Shaping a minibinder against a ChrR-like cupin

The starting design is a helical minibinder of 76 residues that sits against strands and loops of its target, a ChrR-like cupin domain-containing protein from unclassified Candidatus Rokubacteria.

Target sequence, possibly one domain of the protein: MTDTPPSLFVDVAGRPWQERRPGIHWKVLWEEGDRRAVLMRYAPGAAIPRHRHLGDEQIFVLEGSVTDDTGTCTRGNYARRPPGCVHAVVSPGGALVLAIMTGGTEPVETVARDARHR

Starting binder: MTAYEYFARSDDPDGKIVHRLFDLVADGGDLTTAPVSDDELRRAMRAIARAPLDPDVRRLYLLYFADVLRQRAARR

Structure prediction before any mutation:
């Protein structure tokens, strides 16, 4: 007989929102090492600047939408950011997104363009 | 500051259009079928182009609204 780990059940409503950046909050549902699941909330007009994904990210949009330069993921749809993906993300009307990720992200500079921009 | 917050404070009439469009989408509206004119969308895009936003974020909003215009044209 194999002793198996039990299911994890999370009272999402009971967890406080934590601000990650202006207009973006999240709740961590679970975290093990470099892997985690979070519920993310984008306020209308919120954005995440250009960044690189170090591992995989899978998202499912529960409400609203999120957009990057390759497309928009709307309510009821799924998107995957494979390791090495570089993008910025905007949410014009706001969004509620389940995200499951490994490895995290790192910022990517746009210094050359900003330096020449007047 | 988010783009929404920036445009909420704007005295620019075109910036006020952006704010209203964000509200419309936040309320579940679909800009490809909403009672919004193509001229209003183009004015909003001009306001975004001038706004002091992160360059990548500005570009994405411009692409977002340009895609709305393309979809509206295709529906005609």

Binder helix 4 lays Leu60 against target Asp68, Asp69 and Ala88 through Val90, while Tyr61 and Tyr64 reach target Pro92. Helix 2 covers target Pro44, Gly45, Pro92 and Gly93, and binder Ala3 forms a backbone hydrogen bond with target Gly45. All structures and outcomes here are predictions, with no affinity measurements behind them. Each mutant is compared with the parent sequence, the best design so far.

Q: What does Asp56Leu do in binder helix 4?

A: It is expected to reduce affinity sharply. The aspartate rests against target Arg50 and Thr110, whereas the mutant cannot be placed reliably. A polar, negative side chain probably suits the arginine's surroundings better than a hydrocarbon.

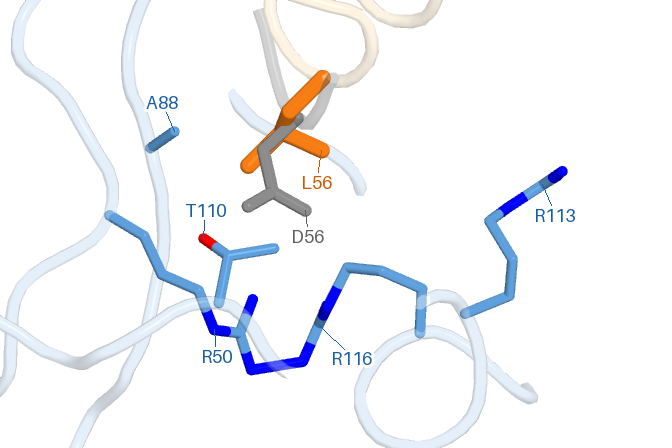
Asp56Leu, with the old side chain gray, the new one orange, and target residues including Arg50 and Thr110 blue. These views use one predicted model apiece and draw its polar contacts as dashes; the text follows the consensus of the predictions, so the two can differ.

Q: How does Asp54Ile, in a binder loop, fare?

A: Affinity is expected to fall. The aspartate only grazes target Pro49, and isoleucine packs against it. The added contact brings no net benefit, perhaps because aspartate helps shape the binder's own loop.

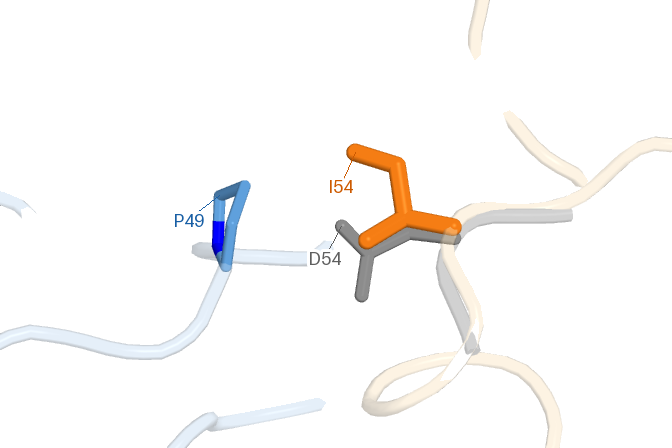
Asp54Ile beside target Pro49.

Q: What follows from Arg59Val/Leu60Phe in helix 4?

A: A large reduction in affinity is expected. In the parent sequence, Arg59 forms a salt bridge with target Asp69, and Leu60 nestles between that residue and the target strand carrying Val90. The mutant finds no dependable binding position. Lost charge, added bulk or both could be responsible.

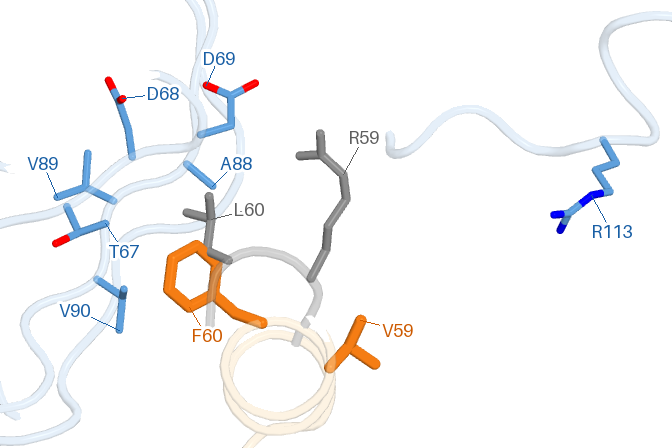
Arg59Val/Leu60Phe with target residues including Asp69, Ala88 and Val90.

Q: What about Met1Tyr/Ala26Met, at the binder's N terminus and in helix 2?

A: This pair is expected to reduce affinity greatly. Position 1 still skims target Pro22, and position 26 still meets target Pro44 and Gly93. Binder Thr2 loses its contact with Pro22, but that hardly explains so large an effect.

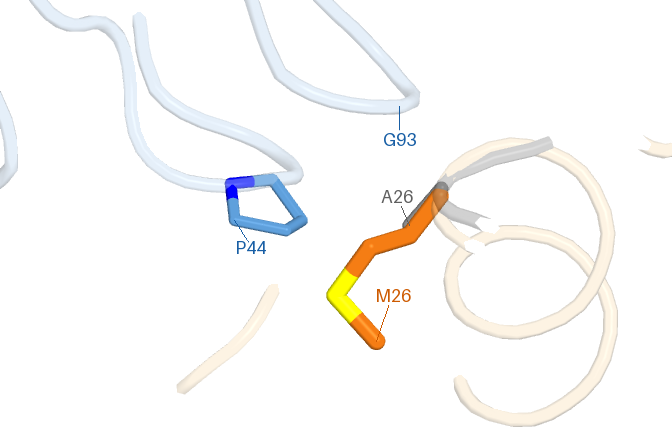
Ala26Met beside target Pro44 and Gly93.

Q: How does the binder respond to Tyr64Asp in helix 4?

A: Predicted affinity drops steeply. The tyrosine lies against target Pro92, and with aspartate no convincing complex emerges. Aromatic rings pack well on proline, so a short, charged replacement probably removes useful nonpolar contact.

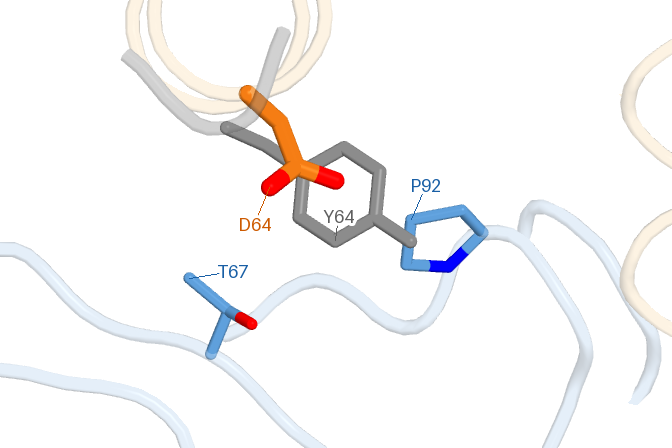
Tyr64Asp with target Thr67 and Pro92.

Q: What does Val25Leu do in helix 2?

A: It is expected to enhance affinity. Valine touches target Gly93, while leucine reaches target Pro92 instead, and binder Ala26 also lets go of Gly93. The longer side chain plausibly finds more nonpolar surface on the proline ring. This mutant replaces the starting design as the parent sequence.

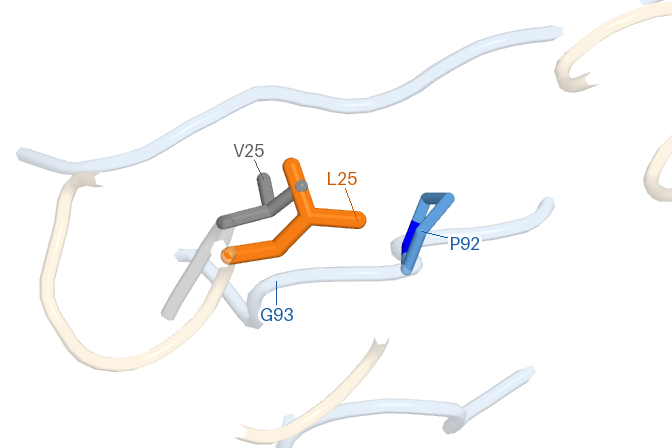
Val25Leu with target Pro92 and Gly93.

Q: How does Phe22Leu/Tyr61Trp, spanning helices 2 and 4, compare?

A: Reduced affinity is expected. Binder position 22 keeps target Pro92 but loses Gly45. Tryptophan preserves the tyrosine's packing on target Gly45, Val90 and Pro92, without its hydrogen bonds to the backbone of Gly45 and Ala46. Binder Arg59 also comes near target Arg50, a possible repulsion. Neither substitution can be singled out.

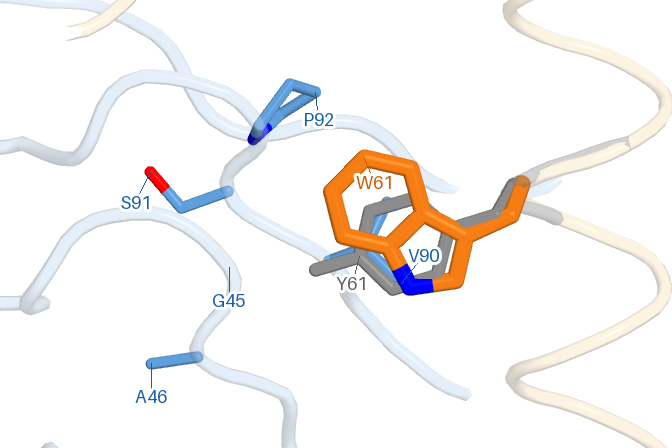
Tyr61Trp with target residues including Gly45, Val90 and Pro92.

Q: What is the effect of Asp54Ser?

A: It is expected to reduce affinity severely. The faint contact with target Pro49 fades, which seems too little to account for the result. Since isoleucine also fares worse here, aspartate may support the binder's conformation just before helix 4.

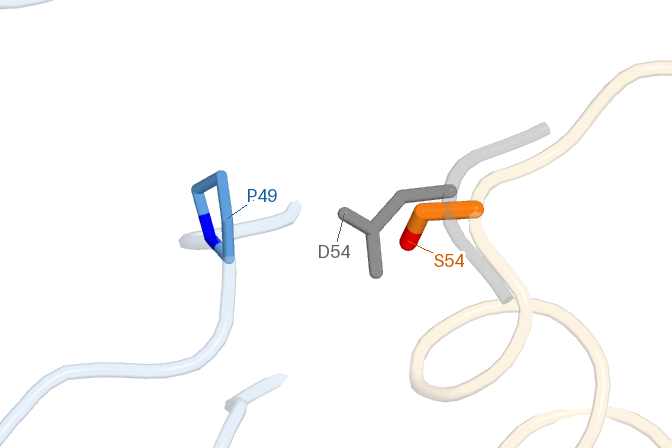
Asp54Ser with target Pro49.

Q: What happens with Leu25Pro?

A: A major loss of affinity is predicted. Leucine leans on target Pro92, but the mutant has no well-defined placement. Proline is shorter and lacks a backbone amide hydrogen, so it may both forfeit that contact and distort helix 2.

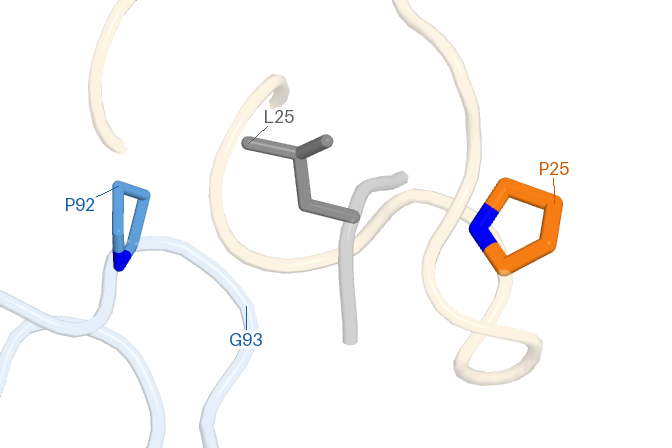
Leu25Pro, with the mutant overlaid on the earlier design's pose, near target Pro92 and Gly93.

Q: How does Tyr4Met fare in helix 1?

A: It is expected to leave affinity about unchanged, and the parent sequence keeps tyrosine. Both side chains rest on target Pro44, suggesting that this contact does not require an aromatic ring.

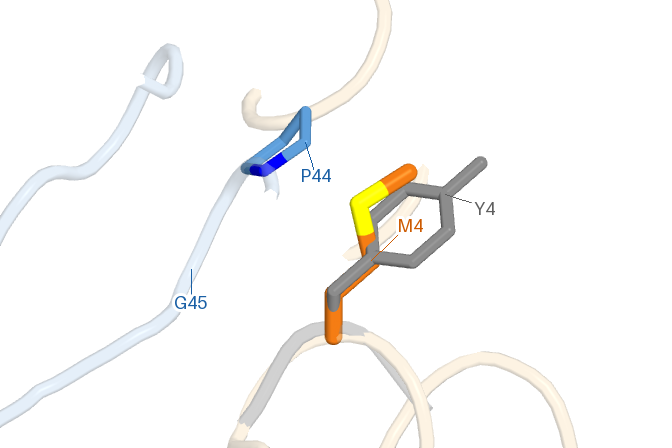
Tyr4Met with target Pro44 and Gly45.

Q: What comes of Tyr4His/Tyr61Phe?

A: Together they are expected to enhance affinity, and both enter the parent sequence. Histidine maintains contact with target Pro44. Phenylalanine gives up the tyrosine's hydrogen bonds but still covers target Gly45, Val90 and Pro92. Binder Thr2 trades target Pro22 for Gly45, and Ala3 regains the backbone hydrogen bond to Gly45 seen at the start. Removing the hydroxyl may let the binder's N terminus settle there, although either substitution could be responsible.

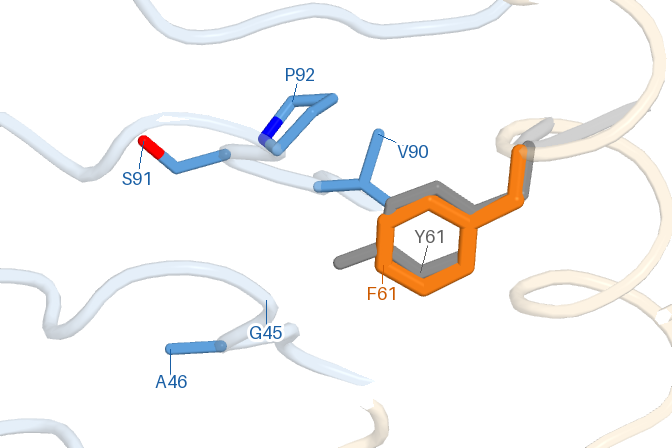
Tyr61Phe with target residues including Gly45, Ala46 and Pro92.

Q: What does Thr2His/Leu25Tyr do?

A: Affinity is expected to fall substantially. Binder position 2 leaves target Gly45 and Ala46 for Pro22, while Tyr25 spans target Pro92 and Gly93. The Ala3 hydrogen bond disappears, and binder His4 and Ala26 both lose target Pro44. One or both larger side chains may displace this edge of the binder.

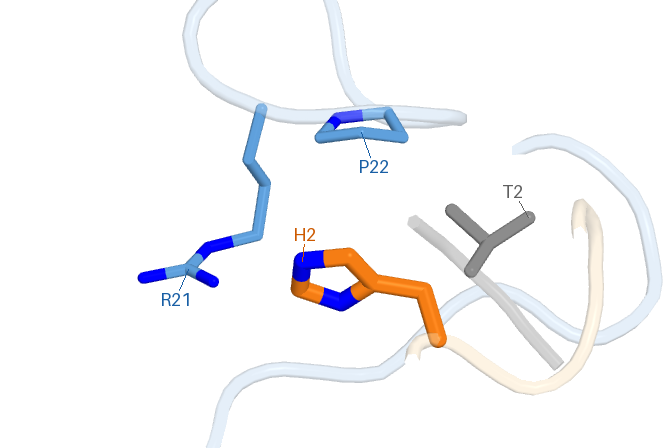
Thr2His, with the old binder overlaid on the new pose, near target Arg21 and Pro22.

Q: And Ala3Asn/Phe61Trp?

A: This mutant is expected to reduce affinity markedly. Trp61 touches the same target residues as phenylalanine, but Asn3 merely brushes target Gly45 and Ala47, without the backbone hydrogen bond. Binder Thr2 loses target Gly45 and Ala46, and His4 loses Pro44. Extra bulk at either position could be lifting the N terminus away.

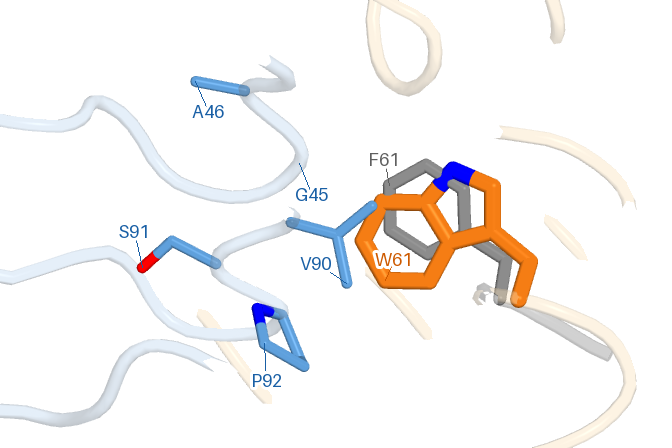
Phe61Trp with target residues including Gly45, Val90 and Pro92.

Q: How does Leu60Phe/Phe61Tyr compare?

A: Much lower affinity is expected. Both original side chains meet target Val90 in the middle of the interface, and the mutant has no reliable bound arrangement. Earlier parent sequences accommodate Tyr61, and both mutants containing Phe60 fare poorly, so crowding at position 60 is the likelier, though unproven, cause.

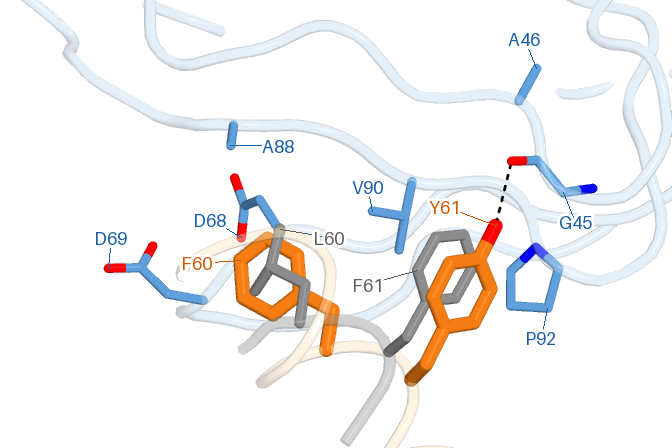
Leu60Phe/Phe61Tyr with target residues including Gly45, Asp69 and Val90.

Q: What results from Leu60Gly/Phe61Met?

A: The pair is expected to reduce affinity strongly. Methionine retains the phenylalanine's partners, but glycine replaces the leucine's broad packing with glancing contact at target Thr67 and Val90. Binder Leu25 gains target Gly93 and Leu63 gains Asp69, while binder Arg59 approaches the like-charged target Arg113. A gap left by leucine is a plausible cause, though methionine may contribute.

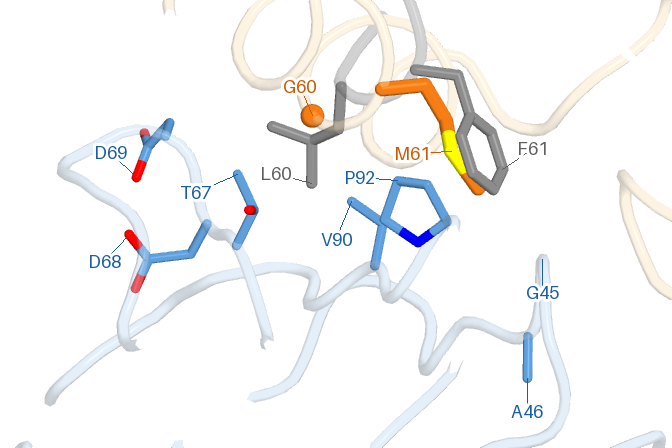
Leu60Gly/Phe61Met with target residues including Thr67, Val90 and Pro92.

Q: What is the effect of Thr2Ser/Asp56Glu?

A: Predicted affinity declines. Binder position 2 shifts from target Gly45 and Ala46 to Pro22, and the Ala3 hydrogen bond is lost. Asp56 touches target Arg50 and hydrogen bonds to Thr110, whereas glutamate lies against target Ala88, close to the negative Asp69. Reach may matter as well as charge, but the two substitutions' effects cannot be separated.

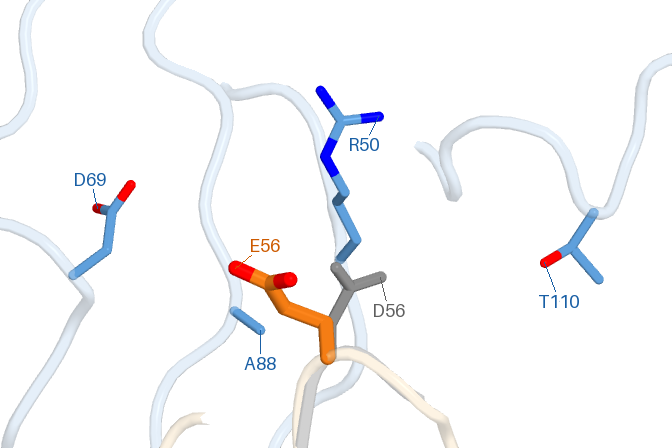
Asp56Glu with target Arg50, Asp69, Ala88 and Thr110.

The best design overall carries Tyr4His/Val25Leu/Tyr61Phe. Its interface is modelled with confidence, and it is expected to enhance affinity greatly relative to the start.

Final binder: MTAHEYFARSDDPDGKIVHRLFDLLADGGDLTTAPVSDDELRRAMRAIARAPLDPDVRRLFLLYFADVLRQRAARR

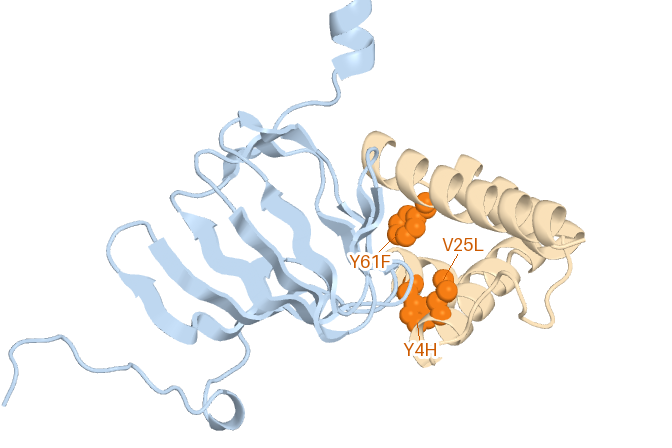
The final complex, with the target pale blue, the binder pale orange and side chains that differ from the start as orange spheres.

Against this target, the predictions favor a closely fitted nonpolar center: binder Leu60 between target Asp69 and Val90, Phe61 across target Gly45, Val90 and Pro92, and binder Phe22, Leu25 and Tyr64 around that same proline. At one edge they favor compact Thr2 and Ala3, with a backbone hydrogen bond to target Gly45, while binder position 4 accepts varied side chains against target Pro44. At the other they favor aspartate at binder position 56, beside target Arg50 and Thr110, and at position 54 despite its scant contact.

They disfavor proline at binder position 25, leucine at 56 and aspartate at 64. Less certainly, since the evidence comes from paired substitutions, they also argue against phenylalanine or glycine at 60, tryptophan at 61, and added bulk at 2, 3 or 26.